The target is a methylated-DNA-[protein]-cysteine S-methyltransferase DNA binding domain-containing protein from Hydrocarboniphaga effusa. Its site combines an aromatic surface, formed by tyrosine, tryptophan and phenylalanine, with charged and polar residues on the surrounding helices and loops.

Target sequence: MTTDSRLTPAVIAIRAALRKVPAGRVVTYGQLAAIAGFPGRARLAGKSLWQEQGEDYMPWYRVLASPGRIAFAQGTQAFREQRKRLLSEGVEVRAGKVNLEVYGWRPHSAAPVLD

Starting minibinder, 94 residues: DEEDAFDYVLFALMMAYKLFKSGILSKEEFKEDLKVMQEEYEEELKKGKLSEEEKEEIEEVIKLIQKMLYKLAKYKDASVIKEVEKLLKKFAEQ

Folding the sequences together gives this model.
């Protein structure tokens, strides 16, 4: 394990939690970390998603900055790509924000993310 | 699990890089996105409405973006990915 920090238990857990976010639902980076067992670690969640290789599928576009904002600047292609994918799943985006009361994902509070 | 202003900027840069590395953004799209981000952050500084802490964070991001754009222009092959990744990794460890 000396060669690939992207495969640490925390990285694996956070990516697994993201794959469970259903279409039409979103989470913040902080919520994703908490679901994965690392409350208070939003930066760890962000670090877990960007450096990985060999991962074919991960619904990156379902993760938002708190309190439901697309983190990309609105003039970027990355912003347009994330917005397009969210709209295709029925998630409304208004002024770069998603209403977490409507679209936020709340897994079972008693269900462990990492079984 | 609160995020601060620096976290938002970091998430945007890191995810934009991931989209470039994965092929969702072309190199040209990634470069243009970085330019748009720099312009928006420069406009925020120009407005003069930021706290001293926010100003320092935005200035650091602008410097990082400029370094990334320089590396993207200098390296025309896959080695540019490693160069940009080194910059982001170092920055994220702060």
């Amino acid at each position: 394990m000396t060669t690939d920090s992207r495969l640490t238990p925390a990285v694996i857990a956070i990516r697994a939690a993201l794959r469970k976010v259903p279409a039409g639902r979103v989470v913040t980076y902080g919520q994703l970390a908490a679901i994965a067992g690392f409350p208070g670690r939003a930066r760890l969640a962000g670090k877990s998603l960007w450096q990985e290789q060999g991962e074919d599928y991960m619904p990156w576009y379902r993760v938002l900055a708190s309190p439901g904002r697309i983190a990309f600047a609105q003039g970027t292609q990355a912003f347009r790509e994330q917005r397009k994918r969210l709209l295709s799943e029925g998630v409304e985006v208004r002024a770069g924000k998603v209403n977490l009361e409507v679209y936020g994902w709340r897994p079972h509070s008693a269900a462990p993310v990492l079984d | 699990d609160e995020e601060d202003a620096f976290d938002y900027v970091l998430f945007a840069l890191m995810m934009a890089y991931k989209l470039f590395k994965s092929g969702i953004l072309s190199k040209e799209e990634f470069k243009e996105d970085l330019k748009v981000m720099q312009e928006e952050y420069e406009e925020e500084l120009k407005k003069g409405k930021l706290s001293e802490e926010e100003k320092e964070e935005i200035e650091e991001v602008i410097k990082l973006i400029q370094k990334m754009l320089y590396k993207l222009a200098k390296y025309k092959d896959a080695s540019v990915i490693k160069e940009v990744e080194k910059l982001l990794k170092k920055f994220a460890e702060q």

Nothing here is measured in a lab: structures and outcomes alike are computed predictions. The binder lays helix 1 across the target's Y29, W50, W60 and F72, while the following loop and helix 2 meet the target's G75 to A78. Every swap is in the binder, and each mutant is compared with the baseline, the best design so far.

The first mutant combines F11->E, K18->Q and E29->K. In helix 1, F11 rests on the target's Y29, A42, R43 and G46, and K18 on W50; E29 in helix 2 meets Q77. Predicted affinity falls sharply. E11 retains only Y29 and G46, Q18 hydrogen-bonds to the Q51 backbone, and K29 stays on Q77. Replacing a well-packed ring with a charge is the likeliest cost, though the swaps cannot be separated.

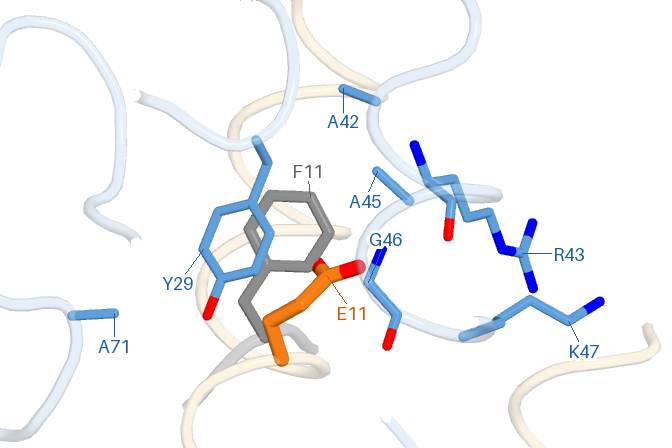
F11->E near the target's Y29, A42, R43 and G46, with the old side chain gray, the new one orange and target residues blue. Only one of the repeated predictions is pictured each time, with dashes for its possible hydrogen bonds; some don't hold up in repeat predictions, and the text doesn't count them.

Next come E3->R, L19->V and K21->P. E3, in the opening loop, touches the target's A65 and S66; L19 in helix 1 contacts W60, F72 and A78; K21 has no steady partner. Computed binding goes far down. None of the new residues holds a contact, and the binder shifts. Valine may be too short, and proline may disturb the helix.

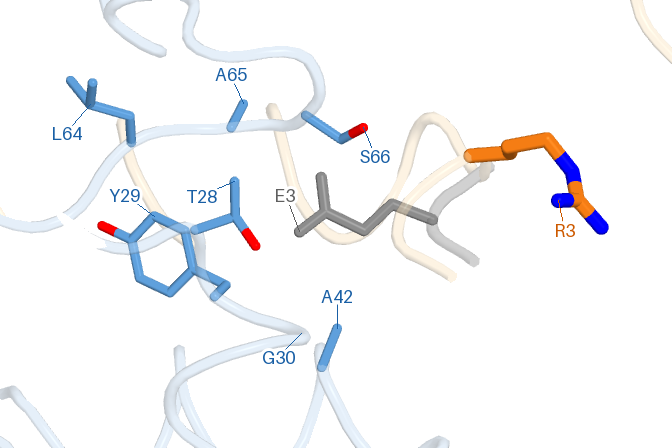
E3->R beside the target's Y29, A65 and S66.

K18->F, on its own, changes the helix 1 lysine lying against the target's W50. Predicted affinity rises. F18 keeps W50 and adds M58 and W60, so a broad, nonpolar ring probably covers this tryptophan-rich patch better than a thin, charged chain. F18 joins the baseline.

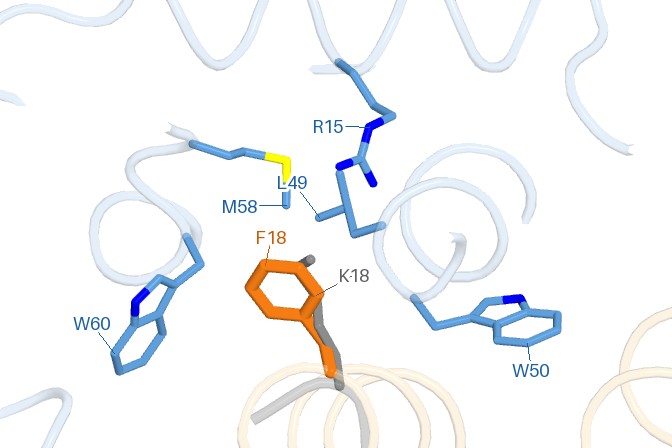
K18->F among the target's W50, M58 and W60.

The next mutant carries E3->L, L10->F and A16->V. E3 hydrogen-bonds to the target's S66 backbone, while in helix 1 L10 leans on R43 and A16 grazes F72. The set is predicted to be harmless, but brings no gain and is not kept. The binder shifts, with L3 on A42 and R43, V16 against F72, and F10 lacking a steady partner. Gains and losses may cancel.

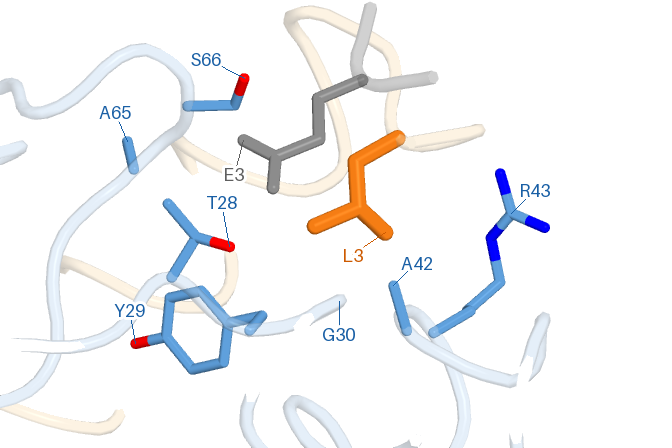
E3->L with the target's A42, R43, A65 and S66.

A16->K alters only that alanine at the edge of the target's F72. It is predicted to be very harmful. No reliable binding arrangement emerges, so the new contacts are unknown. Since valine was tolerated, lysine's length or charge may be the trouble.

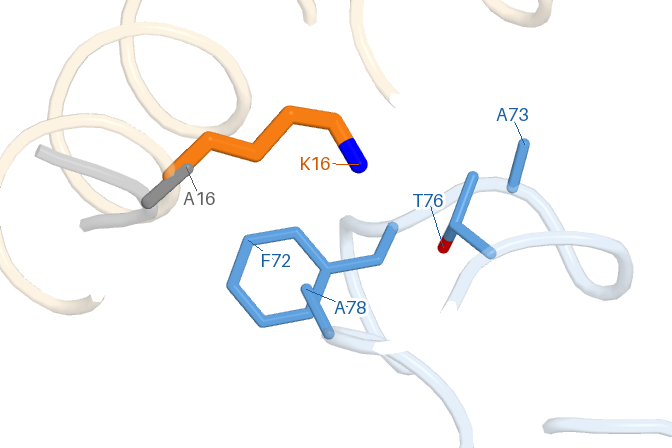
A16->K near the target's F72, T76 and A78.

L19->P replaces the leucine nestled among the target's W60, F72 and A78. Computed binding drops steeply, again without a trustworthy placement of the binder. Proline lacks both leucine's reach and the backbone NH that a helix uses for hydrogen bonding, and either could matter.

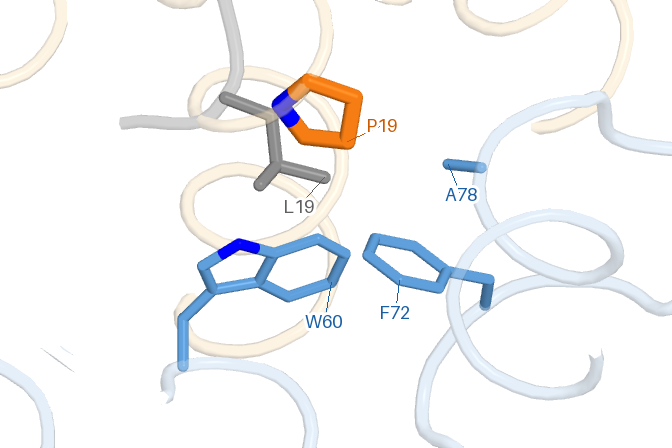
L19->P with the target's W60, F72 and A78.

M15->V, E29->K and E40->Q come together. M15 in helix 1 reaches the target's L49, W60 and F72, while E29 and E40 in helix 2 touch Q77 and A73. This is a much poorer predicted binder. V15 loses L49, K29 keeps Q77, and Q40 only brushes A71. The binder's F18 also loses W50, and L19 loses F72. Shortening the methionine may loosen the whole nonpolar cluster, though the other swaps could contribute.

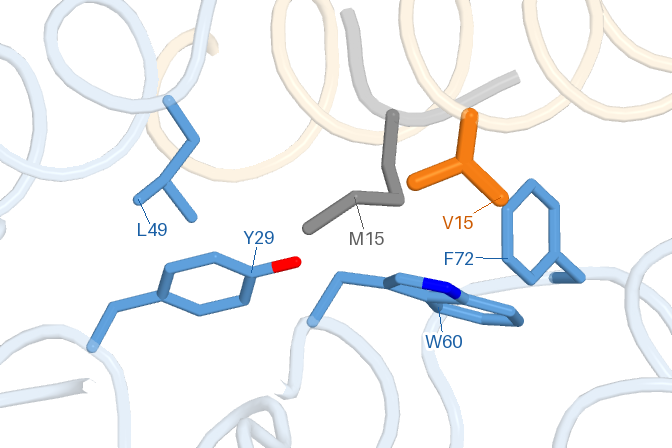
M15->V among the target's L49, W60 and F72.

Helix 1 then takes L10->I, F11->L and A12->L. L10 touches the target's R43, F11 covers Y29, A42 and G46, and A12 sits against A71 and F72. Predicted affinity falls a long way. I10 loses its contact, L11 trades A42 for W50, and L12 keeps the same partners. All three remain nonpolar, so shape probably matters: the ring at 11 may be missed, or leucine may crowd position 12.

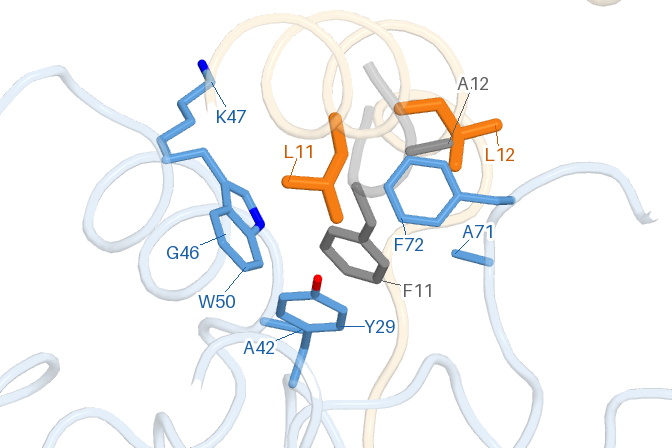
F11->L and A12->L with the target's Y29, G46, W50, A71 and F72.

Another mutant has L25->Y, E40->R and L88->Y. L25, in the loop after helix 1, lies on the target's Q77 and A78; E40 meets A73; L88 in helix 4 meets W50. The combination is expected to hurt. Y25 adds a hydrogen bond to the A78 backbone and R40 stays on A73, but Y88 hardly reaches W50. The binder's L19 also loses F72, and its E85 nears the target's like-charged E52. These costs may outweigh the new bond.

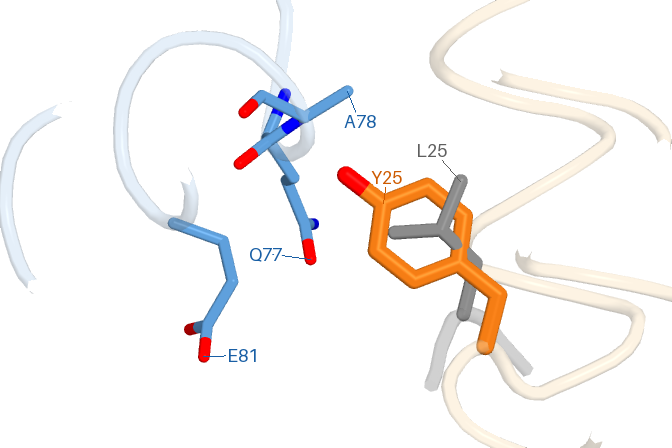
L25->Y beside the target's Q77, A78 and E81.

L19->A returns to the leucine on the target's W60, F72 and A78. Computed binding goes down heavily. A19 makes no steady contact. Alanine suits helices, so this points to lost nonpolar packing, an explanation that also fits valine and proline here.

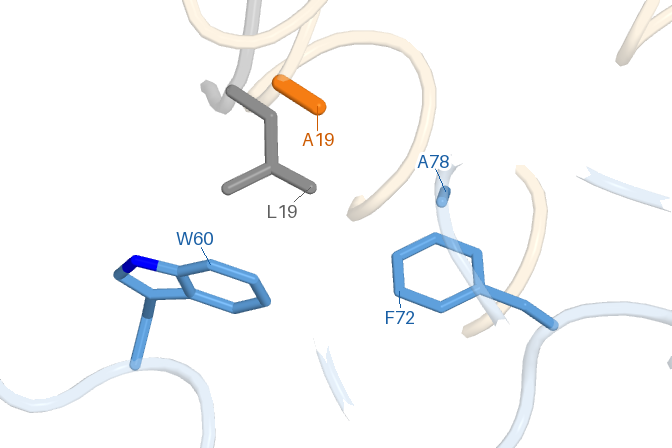
L19->A facing the target's W60, F72 and A78.

M37->I changes a helix 2 residue that only skims the target's T76. Predicted affinity falls. I37 has no steady partner; elsewhere, the binder's L10 loses R43 and E40 loses A73, while M14 gains K47. The faint original contact does little to explain the result.

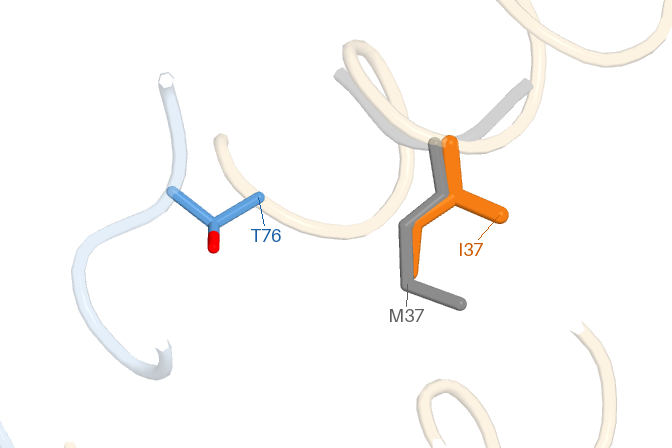
M37->I near the target's T76.

I24->A concerns the loop isoleucine resting on the target's W60 and E81. The swap is expected to hurt badly. A24 holds neither partner, and the binder's F18 loses W50. Isoleucine's bulk probably closes off this edge of the aromatic patch and helps seat its neighbors.

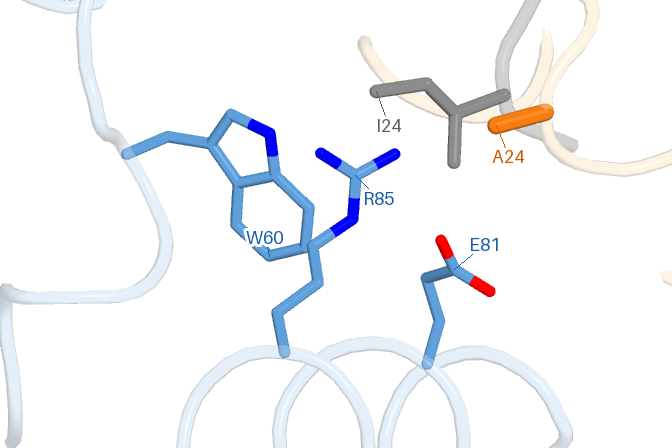
I24->A with the target's W60, E81 and R85.

D4->Y, D33->L and Q94->Y span the chain. D4 forms a salt bridge with the target's R43, and terminal Q94 grazes K47. D33 in helix 2 touches T76 and Q77 and hydrogen-bonds to the backbone of Q77 and A78. The mutant is a far poorer predicted binder. Neither tyrosine finds a steady partner, L33 lies against F72, T76 and A78, and the binder shifts. Leucine cannot accept hydrogen bonds, a plausible part of the loss.

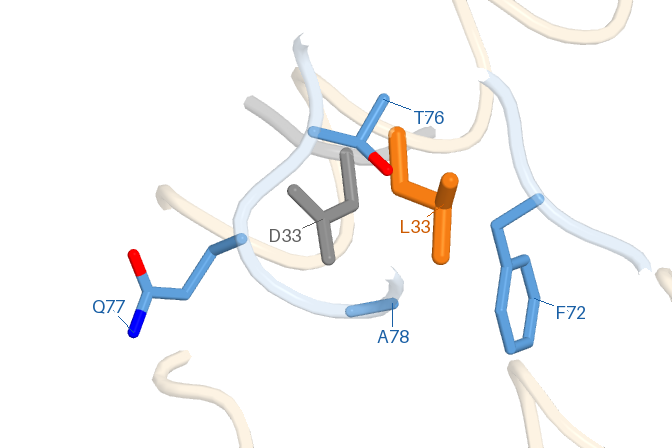
D33->L with the target's F72, T76, Q77 and A78.

Next are F6->W, Y8->F and K89->R. In helix 1, F6 touches the target's R43, and Y8 touches A65 and hydrogen-bonds to the S66 backbone; K89 in helix 4 brushes W50. Computed binding is about level, and the baseline stays. W6 keeps R43, F8 gives up the hydrogen bond but contacts A65, R69 and A71, and R89 hydrogen-bonds to Q51. The tyrosine hydroxyl seems dispensable, at least in this company.

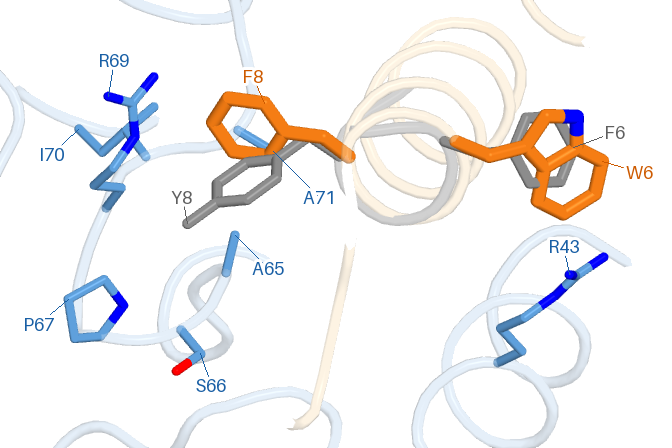
Y8->F and F6->W near the target's R43, A65, S66, R69 and A71.

D33->S isolates the aspartate bonded to the target's Q77 and A78 backbone. It is predicted to be harmful. S33 only grazes T76 and A78, and the binder's A12 loses F72. Serine is polar but probably too short to replace a carboxylate accepting hydrogen bonds from backbone NH groups.

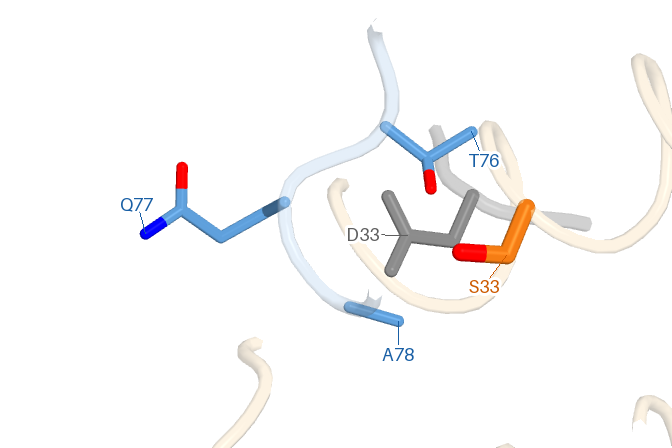
D33->S beside the target's T76, Q77 and A78.

Y17->N and S22->N in helix 1 accompany E57->K in helix 3. Y17 lies on the target's W50, S22 has no steady partner, and E57 just reaches R43. Computed binding goes up. None of the new residues makes a steady target contact. Elsewhere, the binder's Y8 gains Y29 and M15 gains W50, while E3 loses S66 and L10 loses R43. Helix 1 may settle more favorably, but no single swap can take the credit. All three enter the baseline.

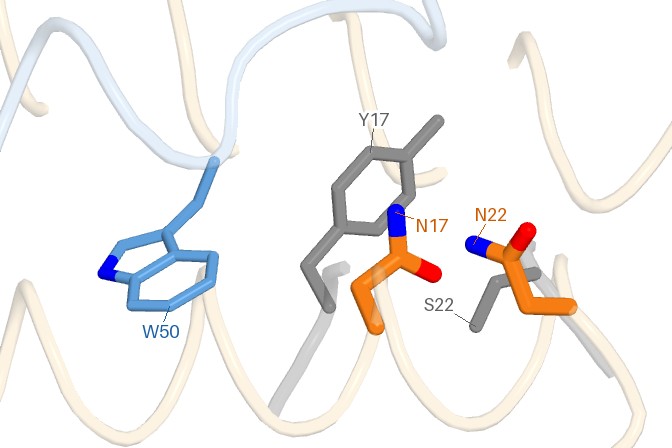
Y17->N and S22->N with the target's W50.

M37->I is tried on this new baseline, where the methionine skims the target's A73 and T76. Predicted affinity is essentially unchanged, and the swap is not kept. I37 makes the same faint contacts, and the binder's D1 gains a salt bridge with R43. Given the earlier loss, its effect seems to depend on the surrounding design.

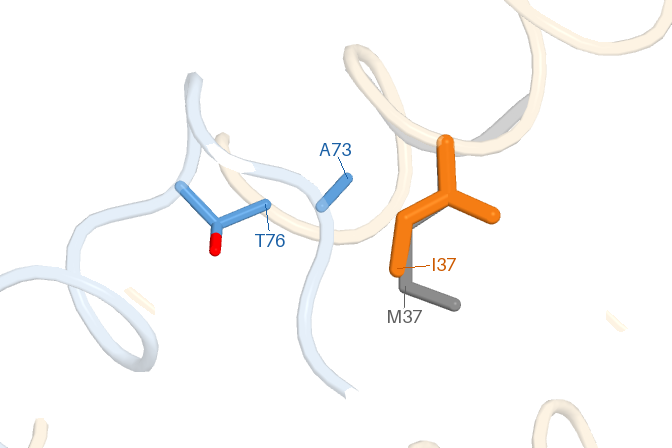
M37->I near the target's A73 and T76.

E2->D, A12->M and D33->E follow. E2 in the opening loop has no steady partner, A12 sits on the target's A71 and F72, and D33 bonds to the Q77 and A78 backbone. Predicted affinity plunges. D2 touches A42 and M12 keeps alanine's partners. E33 contacts F72 and hydrogen-bonds to T76, but loses both original bonds. Glutamate may overshoot despite having the same charge, and methionine may crowd position 12.

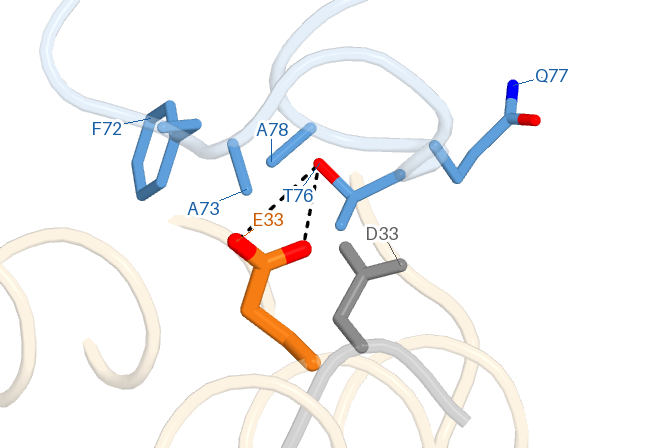
D33->E with the target's F72, T76, Q77 and A78.

L25->T changes the loop leucine on the target's Q77 and A78. It is predicted to be harmless, with no gain to carry forward. T25 only brushes Q77 and E81, suggesting that this position contributes much less than the neighboring I24.

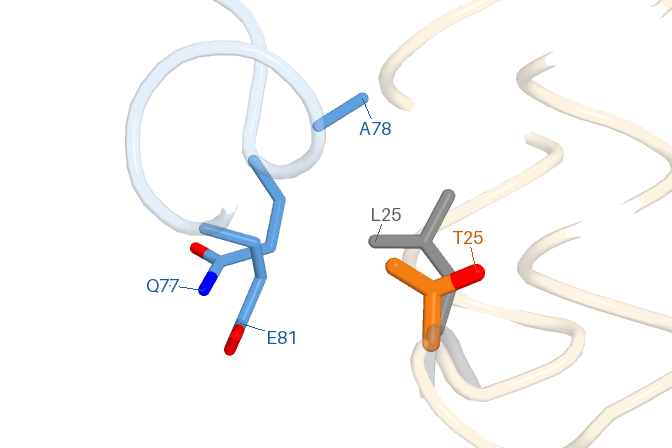
L25->T near the target's Q77, A78 and E81.

The best design overall carries Y17->N, K18->F, S22->N and E57->K. It is a better predicted binder than the start, and its interface is modelled with confidence.

Final sequence: DEEDAFDYVLFALMMANFLFKNGILSKEEFKEDLKVMQEEYEEELKKGKLSEEEKEKIEEVIKLIQKMLYKLAKYKDASVIKEVEKLLKKFAEQ

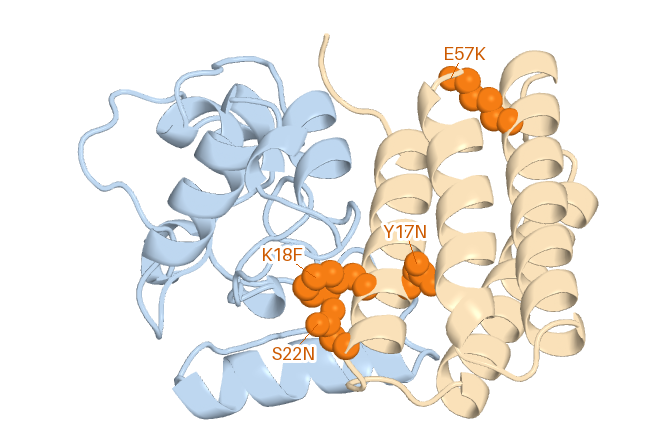
The final complex, with the target pale blue, the binder pale orange and side chains that differ from the start as orange spheres.

For this target, the predictions favor well-fitted nonpolar side chains over the aromatic surface. The clearest evidence is for phenylalanine at binder position 18 against the target's W50, M58 and W60, leucine at 19 against W60, F72 and A78, and isoleucine at 24 against W60 and E81. Aspartate at 33 supplies the polar anchor to the target's Q77 and A78 backbone. The binder's F11, small A12 and long M15 also look worth keeping, though they were changed only in combinations.

Binder positions 6, 8 and 25 appear more forgiving, and the N17, N22 and K57 trio is favored as a group. The predictions argue against shrinking 19 or 24, putting proline at 19 or lysine at 16, and giving up aspartate's length and hydrogen bonds at 33.